# Nanobody mutants against a DUF86 domain-containing protein

The target was a DUF86 domain-containing protein from Pseudomonadota.

Target sequence: MRLDVYQEETAQIARYQSEVLADARKKLASGEALSRLEQNGVLHALQVLVEYAIGKAKHLLKAAGQEIPISAYDTFVSLAAIEQIQSEQLDDWNRAVGLRNRIVHDYMNIRMNVVLELVRDKQYYFIVEFLLRPITQTK

Starting nanobody, numbered sequentially like the target: EVKLVESGGGLVQPGGSLRLSCAASGSISSLLYAGWYRQTPGKQRDLVADIFKSGYTEYGDSVKGRFTISRDNTKNTVYLQMNSLKPEDTAVYYCYGRKTTRLKYWGQGTQVTVSS

The two are predicted to dock like this:
């Protein structure tokens, strides 16, 4: 798939999922509780954002001629090493990958109040920014 | 470190306009996103608008269609154009920016008063 087509699809997903999370933030700000369905929608949006970010990081490494690590954690380490993300953000990326792993593998133990506070504080915005960032083509 | 300084607040009649500026002492290109919150006495800060490095924007429901956020990397400034102002827009407006989840920067605020 061409990187420009891939980037357009990725940006559309990022906008869509960011809007889902923005709707959740507005409901929380009004003092309303989220239903079970809405809570699952929040978890799904966060999972999709992180999974697309892992995929984009792999595409960027491949385009830079780098080896693609097996683990998602190492993928972002490699991306920081070639300066396509800030090393200061690696802790944020590690937490995002950890959250995605809990959503996928440890769903019944998710502390939803902690997740909703992360959403209220917009702590997912760095993922959205990364996904919206254009891919600079080289010749 | 980024320092943020707001300007452009003041007194305006209902239906009027104001443009707020947020000048950064460091490069705003280092911020993942920046934006504006507002606060009335005794209430929590409300989101007004966010702008991402990419230019993507989000607005609070009460200001959609009336306010426009923009950024100018060459002037190192984030702007908030406020049109069709209402008395409920009266608040202290705070500029903020975020580099990481831990690295947040807040301005000191600028008062906007909408009153006849």
């Amino acid at each position: 798939m061409r990187l420009d087509v891939y980037q357009e699809e990725t940006a559309q997903i990022a906008r869509y999922q960011s809007e889902v999370l923005a709707d959740a933030r507005k409901k929380l700000a009004s003092g309303e509780a989220l239903s079970r369905l809405e809570q699952n929608g929040v978890l799904h949006a966060l999972q999709v954002l992180v999974e697309y970010a892992i995929g984009k990081a792999k595409h960027l490494l491949k385009a830079a001629g780098q080896e693609i690590p097996i683990s998602a954690y190492d993928t972002f380490v490699s991306l920081a090493a070639i300066e396509q993300i800030q090393s200061e953000q690696l802790d944020d990326w590690n937490r995002a990958v950890g959250l995605r792993n809990r959503i996928v593998h440890d769903y019944m133990n998710i502390r939803m109040n902690v997740v909703l506070e992360l959403v209220r504080d917009k702590q997912y915005y760095f993922i959205v920014e990364f996904l919206l960032r254009p891919i600079t083509q080289t010749k | 470190e980024v320092k943020l300084v707001e300007s452009g607040g003041g007194l305006v009649q209902p239906g009027g306009s104001l443009r707020l500026s947020c000048a950064a002492s460091g490069s705003i290109s280092s911020l993942l996103y920046a934006g504006w919150y507002r606060q009335t006495p005794g209430k929590q800060r409300d989101l007004v608008a966010d702008i991402f490095k990419s230019g993507y924007t989000e607005y609070g429901d009460s200001v959609k269609g009336r306010f426009t956020i923009s950024r100018d990397n060459t002037k190192n400034t984030v702007y908030l154009q406020m049109n069709s102002l209402k008395p409920e827009d009266t608040a202290v407006y705070y500029c903020y920016g975020r580099k990481t989840t831990r690295l947040k920067y807040w301005g000191q605020g600028t008062q906007v008063t909408v009153s006849s």

All structures and effects described here were computed rather than measured, and real binding may differ.

## F52L

F52L in CDR2 was predicted to be beneficial. The binder's Phe52 had rested against target Tyr125, Val128 and Glu129, and leucine kept Tyr125 and Glu129. Nearby, binder Glu58 gained a salt bridge to target Lys122, while Tyr37 lost its hydrogen bond to that lysine. A smaller hydrophobic side chain may have let the loop settle better against the helix. This mutant became the incumbent.

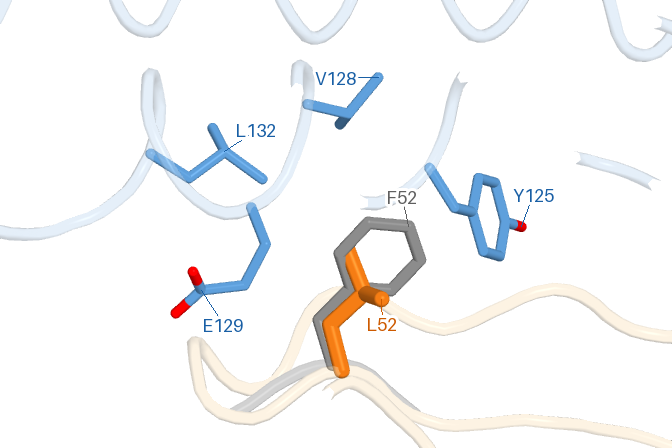
F52L beside target Tyr125, Val128, Glu129 and Leu132, with the old side chain gray, the new one orange and target residues blue. Dashes in these pictures mark polar contacts in a single prediction; the text counts only contacts that most of the models share.

## L32Y+Y56L

This pair scored above the incumbent and replaced it. In CDR1, Tyr32 lay against target Tyr125 and Phe126, as leucine had, but missed Glu129. In CDR2, Leu56 retained target Leu132 while giving up the tyrosine's contact with Arg15 and hydrogen bond to Ser18. Binder Leu52 also reached target Val128. Pairing aromatic with aromatic and leucine with leucine plausibly suited this surface, though neither mutation was tested alone.

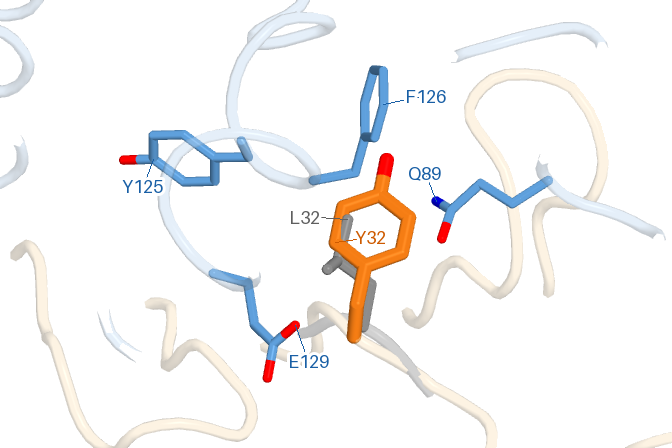
L32Y with target Gln89, Tyr125, Phe126 and Glu129.

## Y33V+S54A

The predicted effect of Y33V+S54A was positive. Val33 in CDR1 still touched target Tyr125, so that contact did not require a ring. Ala54 in CDR2 kept the serine's contact with target Leu132 and added Glu129. Compact nonpolar side chains may fit closely here, but the gain could not be assigned to either one. Both were carried forward into the new incumbent.

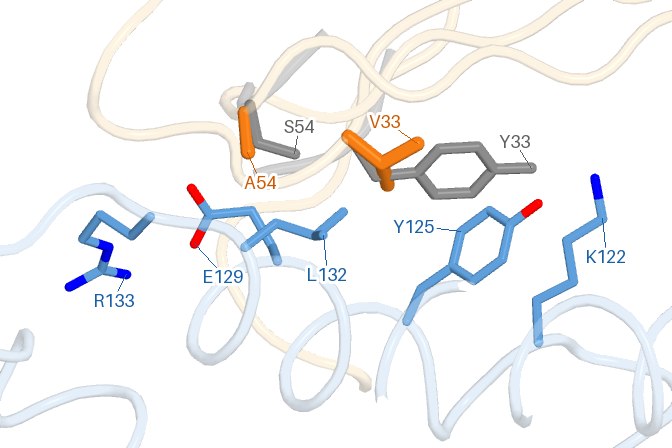
Y33V and S54A near target Lys122, Tyr125, Glu129, Leu132 and Arg133.

## K99R

K99R in CDR3 was predicted to be neutral. Arginine, like lysine, lay against target Glu88 and formed a salt bridge with it, suggesting that either positive side chain would serve. The incumbent kept Lys99.

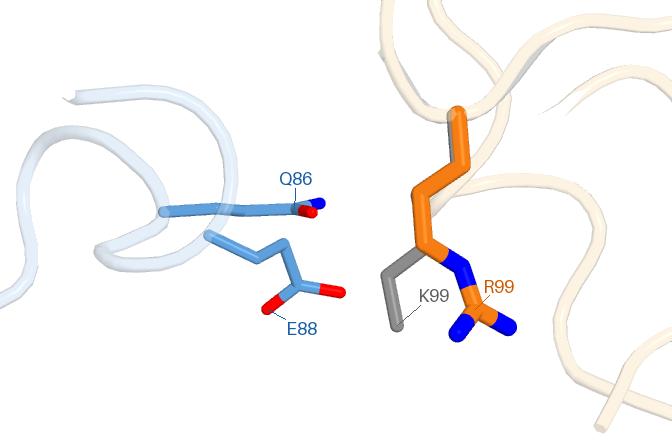
K99R with target Gln86 and Glu88.

## V33L+E58D

This mutant scored about level with the incumbent and was not adopted. Leu33 touched target Tyr125 just as valine had. In CDR2, Asp58 preserved the salt bridges to target Arg25 and Lys122 but lost the glutamate's hydrogen bond to Tyr125.

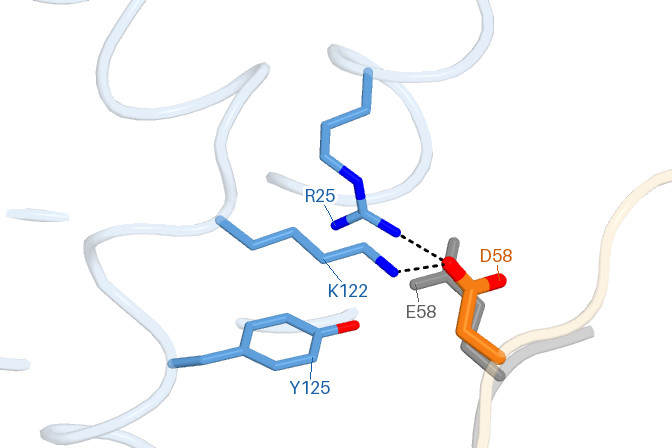
E58D, one mutation of the pair, with target Arg25, Lys122 and Tyr125.

## E58D

On its own, E58D again had no clear predicted effect, and Glu58 stayed. The shorter acid bridged target Arg25 and Lys122 without bonding to Tyr125, so that hydrogen bond appeared dispensable. Comparison with the previous mutant also suggested that V33L made little difference.

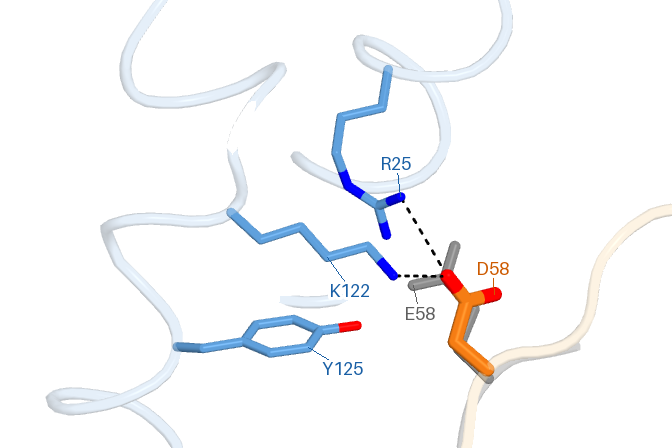
E58D alone, with target Arg25, Lys122 and Tyr125.

## T100Y

T100Y in CDR3 was predicted to be deleterious and was dropped. Threonine had touched target Glu88, and tyrosine extended to Gln89 as well. However, binder Lys99 lost its salt bridge to Glu88, Ser30 its backbone hydrogen bond to target Gln86, and Thr101 its packing against target Asp92. The bulky ring probably displaced its neighbors, costing more than it added.

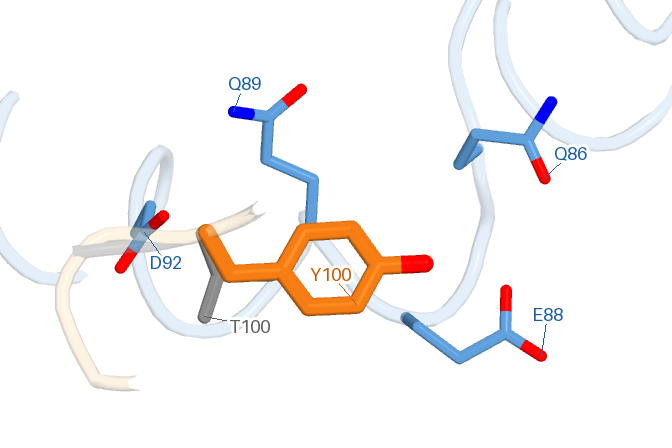
T100Y among target Gln86, Glu88, Gln89 and Asp92.

## A54D

A54D scored below the incumbent, which kept Ala54. Alanine had fitted against target Glu129 and Leu132. Aspartate retained Leu132, touched Arg133 and hydrogen-bonded to its backbone, but also brought a negative charge close to Glu129. Repulsion between the acids may have outweighed the new contacts.

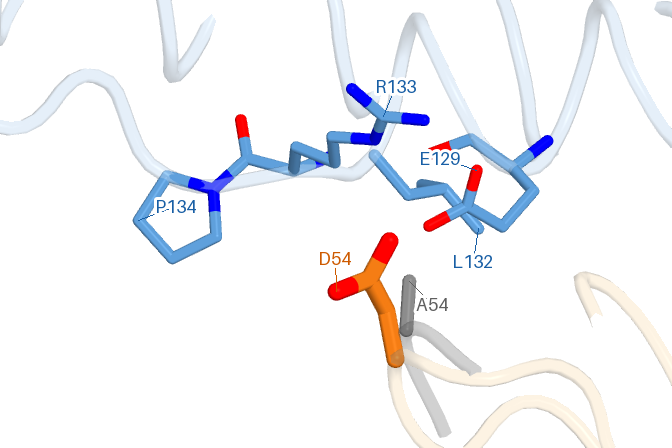
A54D with target Glu129, Leu132, Arg133 and Pro134.

## L56T+R102W

The predicted effect of this pair was strongly negative, and it was discarded. Thr56 only grazed target Leu132, against which leucine had packed. In CDR3, Trp102 removed the like-charge pairing of Arg102 with target Arg95 but made little contact in return. Binder Thr101 also stopped packing against target Asp92 and Phe126. Lost hydrophobic contact in CDR2, a disturbed CDR3, or both could have been responsible.

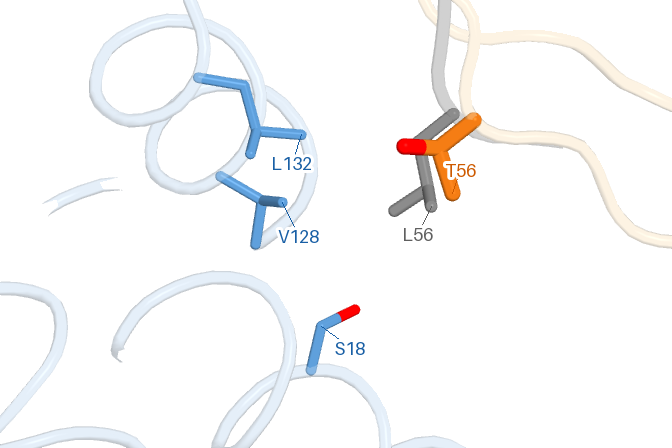
L56T with target Ser18, Val128 and Leu132.

## D50Y

D50Y in CDR2 scored below the incumbent and was not kept. Asp50 had formed a salt bridge with target Lys122, whereas tyrosine merely lay against Lys122 and Tyr125. Binder Glu58 also lost its bridge to Lys122, and Val33 its contact with Tyr125. The lysine thus lost its acidic partners, which likely explained the decline.

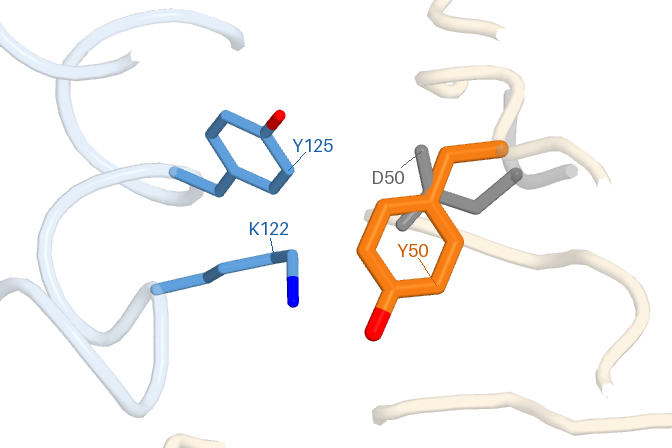
D50Y with target Lys122 and Tyr125.

## L52S

L52S was predicted to be strongly deleterious, so Leu52 remained. Leucine had spanned target Tyr125, Val128 and Glu129, but serine reached only Glu129. Binder Leu56 picked up Tyr125, while Glu58 lost its hydrogen bond to it. Together with F52L, this suggested that the position needed a hydrophobic side chain, with leucine fitting better than phenylalanine and serine leaving the patch uncovered.

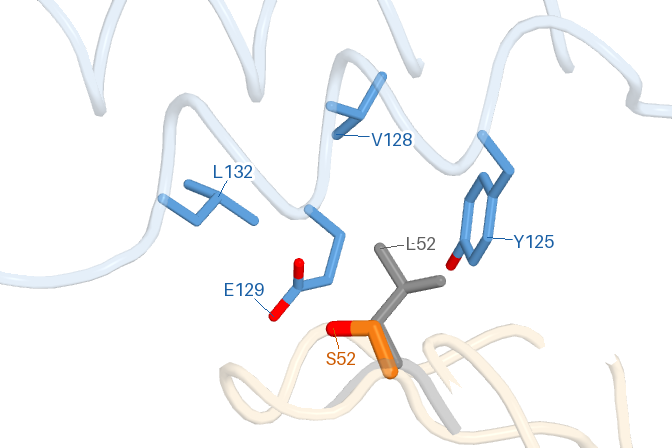
L52S with target Tyr125, Val128, Glu129 and Leu132.

## T101V

T101V in CDR3 came out neutral in the prediction, leaving the incumbent unchanged. Valine lost the threonine's side-chain hydrogen bonds to target Asp92 and Arg95. It kept the backbone hydrogen bond to Asp92 and the packing against Asp92, Gln123 and Phe126. Shape and backbone placement seemed to matter more than the hydroxyl.

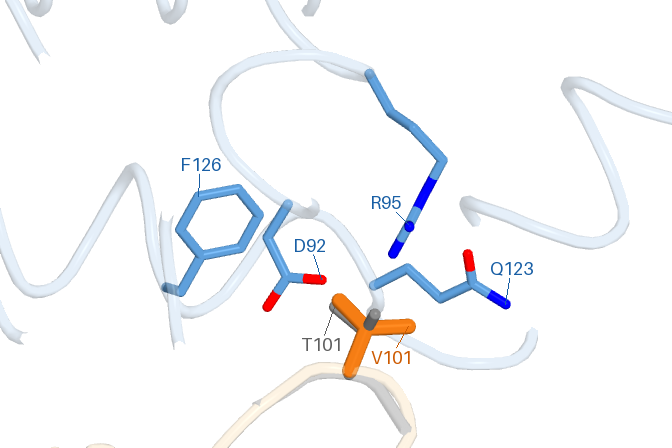
T101V with target Asp92, Arg95, Gln123 and Phe126.

## V33P+K53E

This mutant scored below the incumbent and was set aside. Pro33 still touched target Tyr125, but binder Tyr32 no longer did, and Thr101 lost packing against target Asp92 and Phe126. In CDR2, Lys53 had rested against target Glu129; Glu53 hydrogen-bonded to it through the backbone but placed a like charge beside it. New hydrogen bonds elsewhere did not compensate. Repulsion or a proline-induced shift in CDR1 may have contributed.

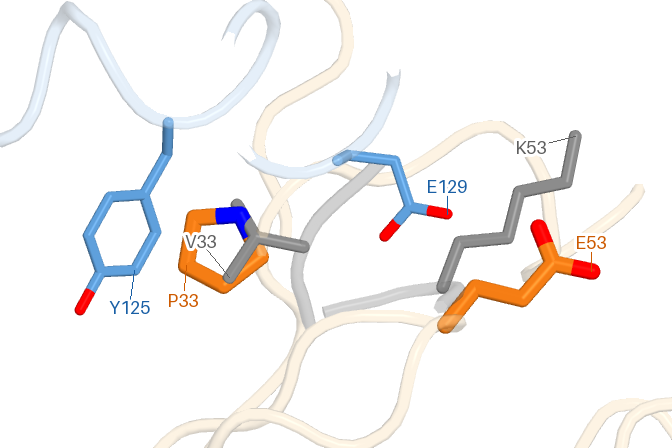
V33P and K53E with target Tyr125 and Glu129.

## A54R+T100H

A54R+T100H scored far below the incumbent and was not carried forward. Unlike alanine, Arg54 formed a salt bridge with target Glu129, but it also approached the positive Arg133. His100 lost the threonine's contact with target Glu88 and only brushed Gln89 and Asp92. Binder Ser30 lost its bond to target Gln86, as with T100Y, and Leu52 lost target Glu129. The mutations were not separated, but both sites may prefer small, uncharged residues.

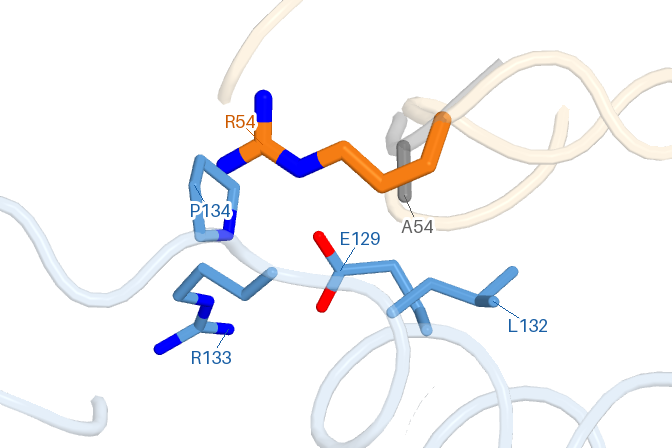
A54R with target Glu129, Leu132, Arg133 and Pro134.

## R98W+K104R

These CDR3 mutations were predicted to be neutral together and were not adopted. Arg98 had formed a salt bridge with target Asp121 and a hydrogen bond to its backbone, whereas tryptophan simply rested against it. Arg104 maintained the lysine's salt bridge to Asp121. That surviving bridge, with new contacts from binder Tyr32 to target Gln89 and binder Lys99 to target Gln86, may have offset the loss.

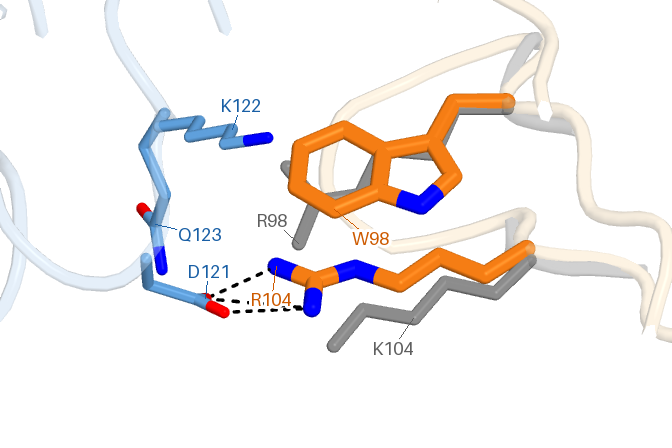
R98W and K104R with target Asp121, Lys122 and Gln123.

## The best design and what the target favors

The best design combined L32Y+Y33V+F52L+S54A+Y56L. It scored far above the starting nanobody, and its interface was predicted with confidence.

Final sequence: EVKLVESGGGLVQPGGSLRLSCAASGSISSLYVAGWYRQTPGKQRDLVADILKAGLTEYGDSVKGRFTISRDNTKNTVYLQMNSLKPEDTAVYYCYGRKTTRLKYWGQGTQVTVSS

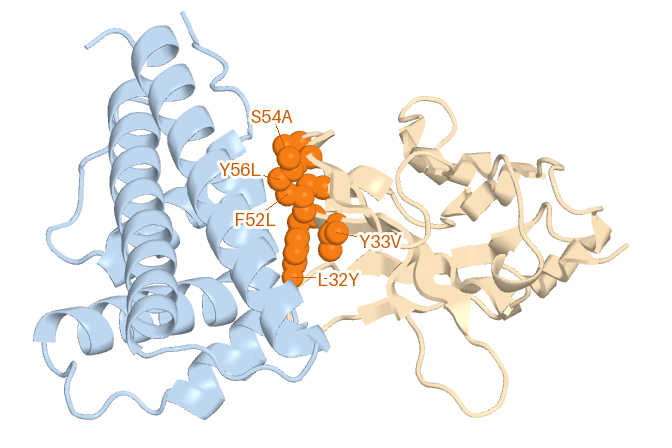
The final complex, with the target pale blue, the binder pale orange and side chains differing from the start as orange spheres.

The predictions favored hydrophobic coverage of the target helix bearing Tyr125, Phe126, Val128, Glu129 and Leu132. Leucine at binder position 52 had the clearest support. Tyr32, valine or leucine at 33, Ala54 and Leu56 completed the patch, although their benefits were seen only in pairs.

Around this patch, the predictions favored complementary charges: binder Asp50 and either acid at 58 for target Lys122 and Arg25, lysine or arginine at 99 for target Glu88, and a basic residue at 104 for target Asp121. Threonine or valine at binder position 101 suited target Asp92, Gln123 and Phe126.

The changes to avoid, by these predictions, were a small polar residue at binder position 52, a ring replacing Asp50 or Thr100, and an acid at 54 beside target Glu129. Glu53, Arg54, Thr56, Pro33 and Trp102 in the binder were also suspect, but appeared only in deleterious pairs.